Let's begin with the starting design, a 113-residue nanobody set against a PCI domain-containing protein from Trebouxiophyceae. Every structure and binding outcome here was predicted by computer, and none came from an experiment.

The target: MADLGPATAGFAQLQAAFSKGDLAACKQLLSRLKLELTKLPALPPVYEPSPNAQQQLTLARQVLELAVFLSIKQGDEVAFERNFAQLRVYYGDARPLLPPSDQEATLTALNLLRLLVQNRIAEFHTELEVVPPAVQAAGEVAQVVELEQWLMEGAYNKVLDARARAASDYYKHFLDQLSSTVREEVASCSERAYNSLSVADAAAMMMLGSEAEVVEFAAEHGWEVSNGRITFKPAADKDAAAAAAALPSLDIINHCLNYAREVERIV

The starting nanobody: QVQLVESGGGLVQPGRSLRLSCAASGYTISSYVLAWYRQAPGKQRELVASINSGGSTYYADSVKGRFTISRDNGKNTVYLQMNSLKPEDTAVYYCNVGILGYWGQGTQVTVSS

Backbone model:
Amino acid sequence: MADLGPATAGFAQLQAAFSKGDLAACKQLLSRLKLELTKLPALPPVYEPSPNAQQQLTLARQVLELAVFLSIKQGDEVAFERNFAQLRVYYGDARPLLPPSDQEATLTALNLLRLLVQNRIAEFHTELEVVPPAVQAAGEVAQVVELEQWLMEGAYNKVLDARARAASDYYKHFLDQLSSTVREEVASCSERAYNSLSVADAAAMMMLGSEAEVVEFAAEHGWEVSNGRITFKPAADKDAAAAAAALPSLDIINHCLNYAREVERIV
Amino acid sequence: QVQLVESGGGLVQPGRSLRLSCAASGYTISSYVLAWYRQAPGKQRELVASINSGGSTYYADSVKGRFTISRDNGKNTVYLQMNSLKPEDTAVYYCNVGILGYWGQGTQVTVSS
């Protein structure tokens, strides 16, 4: 029977620091706590039987769950991937030894969303295939699946709207990153579909909140802004960029058509 | 600000029916996955049913065949029809809008003789 006293106390300290937002303290406390966890023989890959084996596994899962949330708050992608890889064992191989986790659906959804942000679509589907049906049906996970479908269909306004409406900072973190990628795709479609747009129409399409943001975004893309209108790059520049990029024209046409239809429905 | 308000809970005898409603205000929920969860005393919250924007549904094994989730996008409302209620269904029932992270305050369902 392993002594859980030090690890339990360490986890309580970590939770308190996390709720206060003290990320530096969280980092130090997590490092010490992980060392305490190495003393627990019931953890993977050893799985030593004991009267408190389930409590050892439950505590370790809770620590790893919090470590993944901390990785998001720190913006540490490497820590996220490493901690989630360890956590995955507790959602897979170790699952029969554990009670259900309140956090599994949320953390699964966040990992899937991370893969979308990083444009790792093949891994998104591979990960989704191994998620249990009950977890896939959870509202958070099911919504991330629909988000991926919106990206595939070019329904970018729904993606940008989800960012605006999200209540959770964890989802906002990844949706902000995804929104930047989506906004660039909308910009590319606008260059191909229009010679010019009003500043108001461009703000609505790209979901930018002020004229200053529109002007700044236009400057970054080499677009001219005059008389309340944005004029996009000359056709010759677009042709040169397209030739250099070797872009598949059918995919571009489909994305532009889908987005134009979505904007027309809203307007 | 999205607000979710559940209603329709109460005390009922085993074998009877209840219909739960969850009305959303502050935003249209037609594009989002909607879900019902429940939490019995001393237990973790569990998924009961979910419905995606296209109308596809999922049910927990414990309620399959007895409960029906539906949505009325015109009324901005999700429903849970609960038939053949059992004492095991006693819980606080919550509605949820997936990735947006909104939850209702819950409605109590008690099934006892």

Numbering runs sequentially along each chain, without an antibody scheme. The nanobody sat on a mostly helical surface. Its CDR1 met target Gln143, Asp161 and Arg165, its CDR2 held Glu146, and its CDR3 lay against Gln143, Arg165, Ala167 and Tyr171. Framework residues joined in around target Pro100, Ala137 and Gly139. Each step changed the best design so far, which we'll call the template.

## Step 1: position 54

Swapping Gly54 to Arg in CDR2 was predicted to make the nanobody a far stronger binder. Glycine had only grazed target Glu146, whereas arginine formed a salt bridge with Glu153 and a hydrogen bond to Gln149. A long, positive side chain apparently suited this acidic patch, and it entered the template.

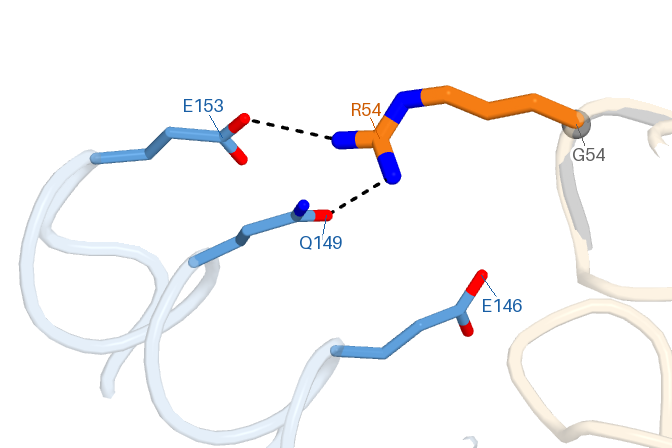
Gly54 to Arg, with the old residue gray, the new one orange, and target Glu146, Gln149 and Glu153 blue. Here and below, any dashes link polar atoms that lie close in one sampled model; the text counts only contacts that most of the models share.

## Step 2: position 99

Our model suggested that Ile99 to Phe, in CDR3, enhanced recognition of the target. Isoleucine had rested against target Gln143 and Tyr171. The ring kept both and also reached Val144, Ala162 and Leu175, probably filling a largely hydrophobic pocket more completely. This substitution was carried forward too.

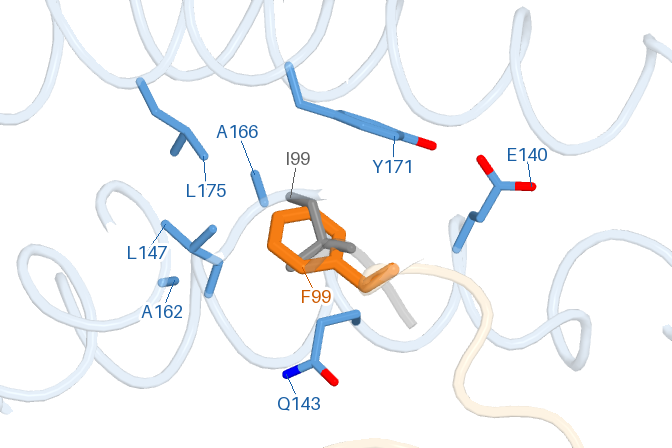
Ile99 to Phe, among target Gln143, Ala162, Tyr171 and Leu175.

## Step 3: position 99

The predicted effect of Phe99 to Tyr on binding was strongly unfavorable. The variant could not be placed reliably, so we had no new contacts to inspect. Tyrosine adds only a hydroxyl, which may have been costly to bury among phenylalanine's nonpolar neighbors. Phe99 stayed.

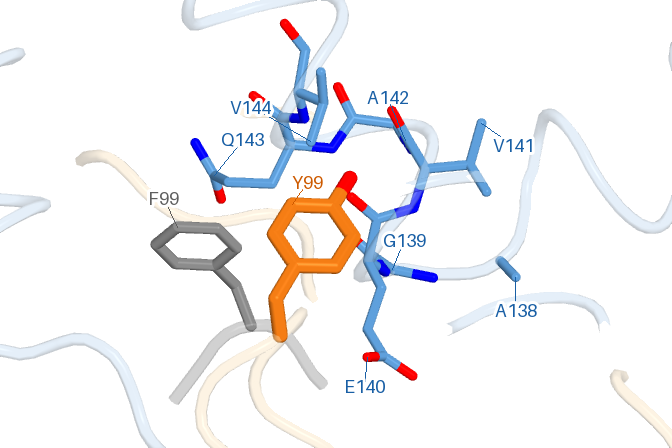
Phe99 to Tyr, overlaid on the template's pose beside target Glu140, Gln143 and Val144.

## Step 4: position 27

Changing Tyr27 to Pro in CDR1 gave a stronger predicted binder. Proline gave up tyrosine's hydrogen bond to target Asp161 but stayed against Arg165, which now hydrogen-bonded to the backbones of binder Pro27 and Thr28. Binder Tyr32 also gained a hydrogen bond to the backbone of target Ala162. Perhaps a smaller residue let the loop settle more comfortably. Pro27 joined Arg54 and Phe99 in the template.

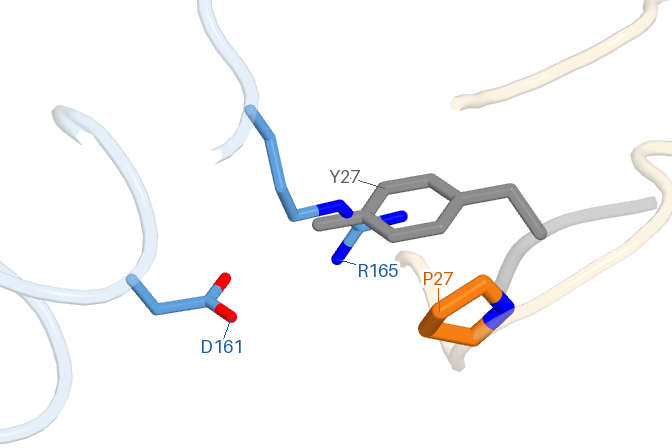
Tyr27 to Pro, beside target Asp161 and Arg165.

## Step 5: position 99

The model indicated that reverting Phe99 to Ile hindered recognition. In this template, the ring touched target Glu140, Gln143, Val144, Leu147, Ala162, Tyr171 and Leu175. Isoleucine retained only Gln143, Tyr171 and Leu175, supporting the idea that the pocket needed filling. The template kept phenylalanine.

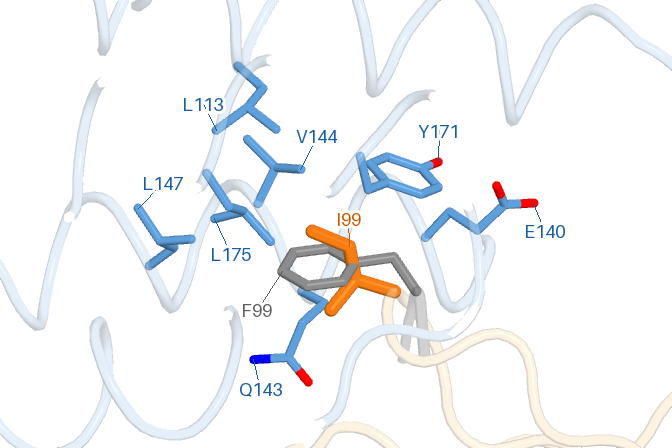
Phe99 to Ile, among target Gln143, Val144, Leu147, Tyr171 and Leu175.

## Step 6: position 27

For Pro27 to Thr, the computed effect on binding was roughly neutral. Threonine still leaned on target Arg165, although the backbone hydrogen bonds from binder positions 27 and 28 disappeared. So those bonds were probably dispensable, and proline's earlier gain may have owed more to removing the bulky tyrosine. Pro27 remained.

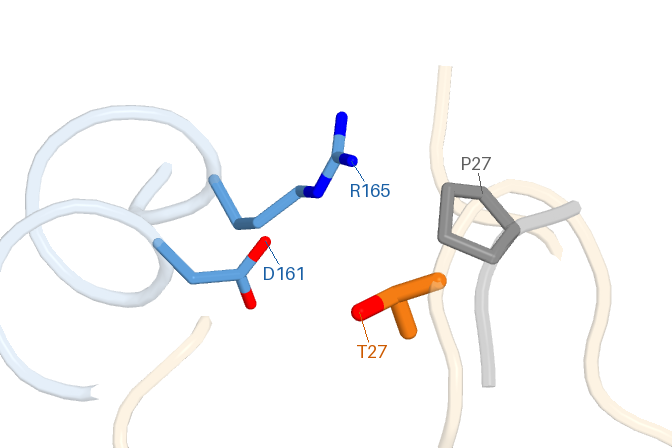
Pro27 to Thr, near target Asp161 and Arg165.

## Step 7: position 99

Swapping Phe99 to Gly left a far weaker binder in the prediction. With no side chain, this position merely brushed target Gly139, Glu140, Gln143 and Tyr171, presumably leaving the pocket empty. Binder Pro27 and Tyr32 lost hydrogen bonds as well, and new packing elsewhere did not compensate. The substitution was dropped.

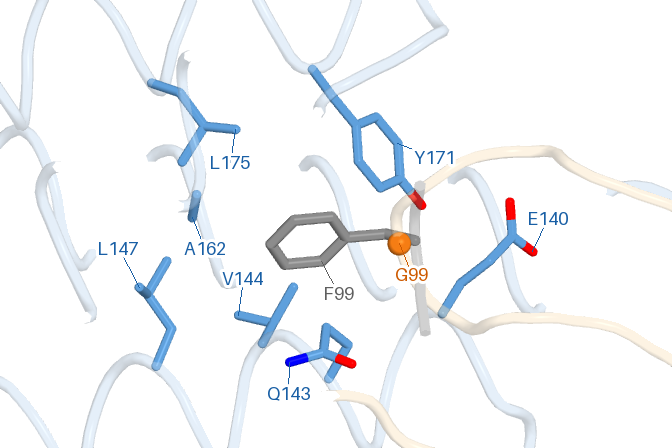
Phe99 to Gly, with target Val144, Leu147, Ala162, Tyr171 and Leu175.

## Step 8: position 96

Our model suggested that Asn96 to Arg, in CDR3, severely hindered recognition. Asparagine had scarcely met target Gly139. Arginine formed salt bridges with target Glu216 and Glu220, but with the nanobody in a different pose. The original interface may have had no room for it, and the template was unchanged.

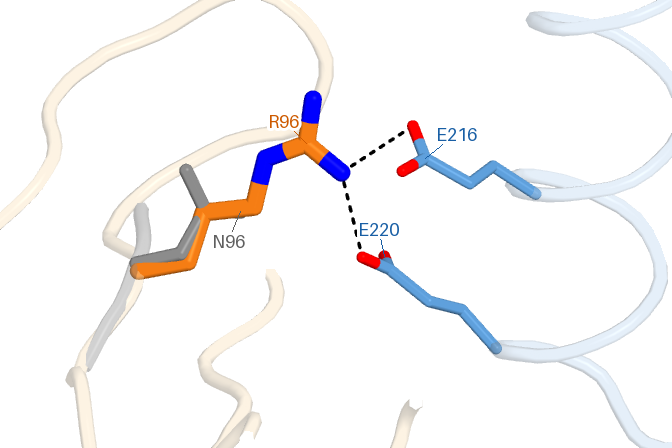
Asn96 to Arg, with the binders overlaid near target Glu216 and Glu220.

## Step 9: position 53

The modelled effect of Ser53 to Arg, in CDR2, was strongly unfavorable. Serine had hydrogen-bonded to target Glu146 through both backbone and side chain. Arginine traded those bonds for salt bridges with Glu146 and Glu153, but came close to the target's positive Lys158, and several CDR1 contacts were lost. Repulsion and a disturbed fit likely outweighed the new charge pairs, so Ser53 stayed.

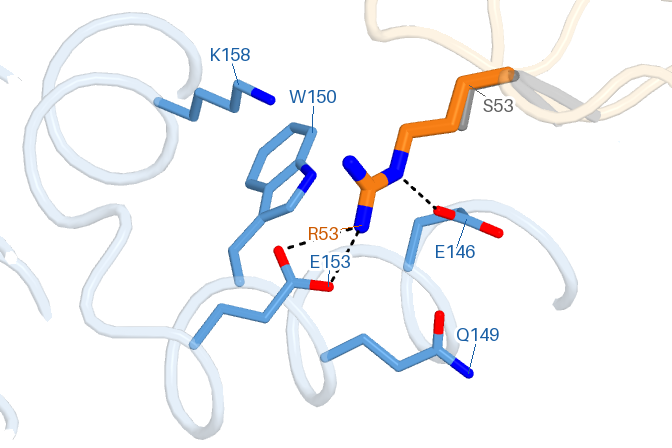
Ser53 to Arg, beside target Glu146, Glu153 and Lys158.

## Step 10: position 100

Changing Leu100 to Arg in CDR3 was predicted to leave a much weaker binder. Leucine had nestled against target Arg165 and made a backbone-to-backbone hydrogen bond with Ala167. Arginine lay against target Glu140 instead, perhaps avoiding the positive Arg165, while binder Phe99 lost its contacts with Glu140 and Ala162. Leucine was retained.

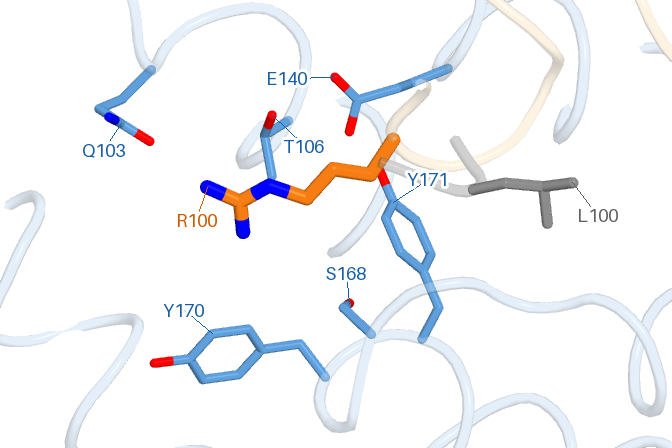
Leu100 to Arg, with the binders overlaid near target Glu140, Ser168 and Tyr171.

## Step 11: position 27

According to the model, Pro27 to Arg greatly impaired recognition. Where proline had fitted against target Arg165, two positive charges now sat close together and probably repelled. Binder Thr28 lost its hydrogen bond to that arginine, and binder Tyr32 lost its bonds to target Asp161 and Ala162. The template kept proline.

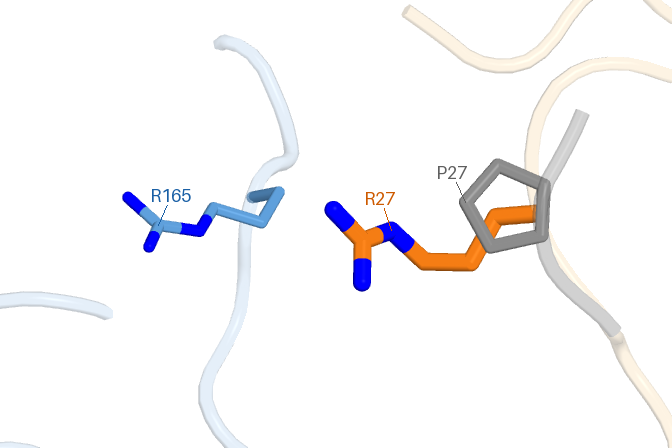
Pro27 to Arg, with the binders overlaid beside target Arg165.

## Step 12: position 99

Phe99 to Tyr, now alongside Pro27, again had a strongly unfavorable predicted effect on binding. No trustworthy pose emerged to compare with phenylalanine's packing, so a poorly tolerated hydroxyl remained only an inference. Phe99 was kept.

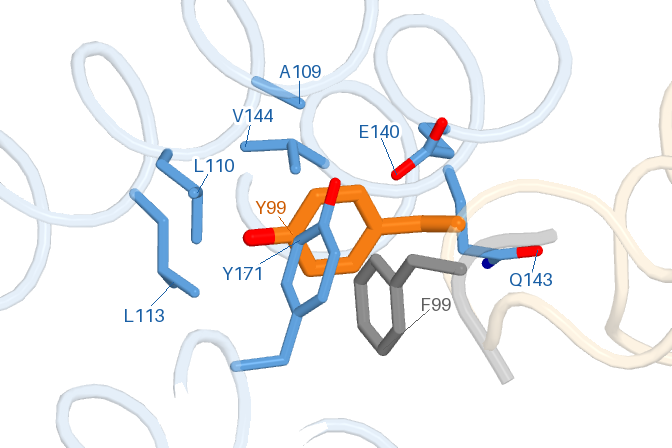
Phe99 to Tyr, overlaid on the template's pose near target Leu113, Val144 and Tyr171.

## Step 13: position 100

Swapping Leu100 to Ile produced a weaker predicted binder. Isoleucine still touched target Arg165 but lacked the backbone bond to Ala167, and binder Pro27 and Tyr32 also lost hydrogen bonds. Branching closer to the backbone may have shifted the loop. The substitution was set aside.

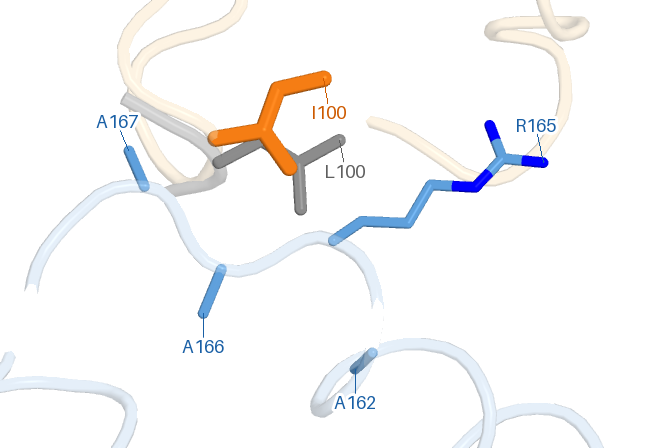
Leu100 to Ile, beside target Ala162, Arg165 and Ala167.

## Step 14: position 100

Our model suggested that Leu100 to Ser hindered recognition. Serine only skimmed target Arg165 and Ala167, losing leucine's packing and backbone bond, while binder Tyr32 let go of target Gln143 and Asp161. A small polar side chain seemed unable to brace this region, and Leu100 stayed.

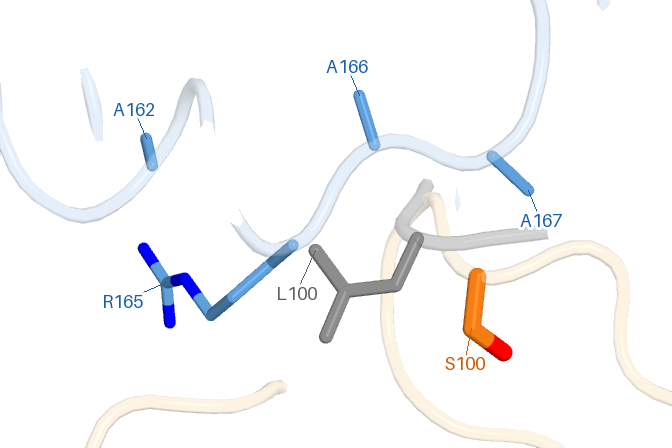
Leu100 to Ser, near target Arg165, Ala166 and Ala167.

## Step 15: position 54

The computed effect of Arg54 to Met on binding was unfavorable. The salt bridge to target Glu153 gave way to a faint contact with Glu146, and binder Phe99 lost touch with target Val144 and Ala162. Methionine is long but uncharged, so arginine's charge probably mattered. The template kept Arg54.

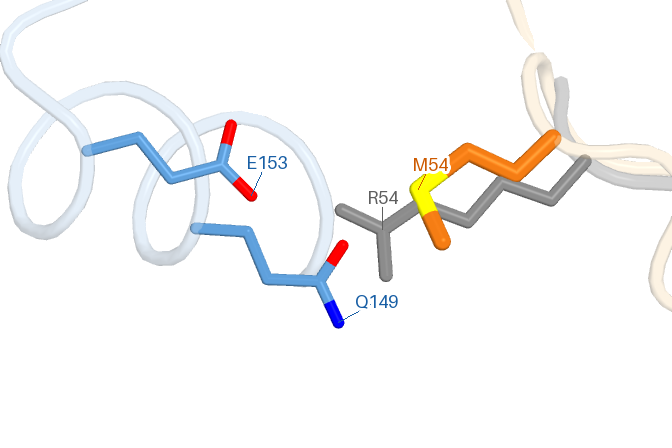
Arg54 to Met, beside target Gln149 and Glu153.

## What the predictions favored

The best design combined Gly54 to Arg, Ile99 to Phe and Tyr27 to Pro. It was predicted to bind far better than the start, with a confidently modelled interface.

Its sequence: QVQLVESGGGLVQPGRSLRLSCAASGPTISSYVLAWYRQAPGKQRELVASINSRGSTYYADSVKGRFTISRDNGKNTVYLQMNSLKPEDTAVYYCNVGFLGYWGQGTQVTVSS

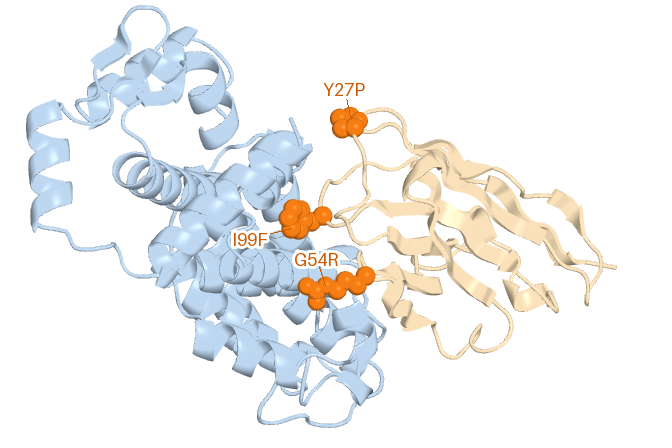
The final complex, with the target pale blue, the binder pale orange and the substituted side chains as orange spheres.

So what did this target want? The predictions favored phenylalanine at binder position 99 to fill the hydrophobic pocket, and a long, positive side chain at 54 to reach target Glu153. Beside target Arg165, they preferred leucine at binder position 100 and a compact residue at 27, with proline and threonine about equal. They also favored keeping binder Ser53, hydrogen-bonded to target Glu146.

They argued against shrinking or hydroxylating binder Phe99, replacing Leu100 even with isoleucine, and putting arginine at 27, 53, 96 or 100. A new salt bridge improved predicted binding only where the surrounding interface stayed intact.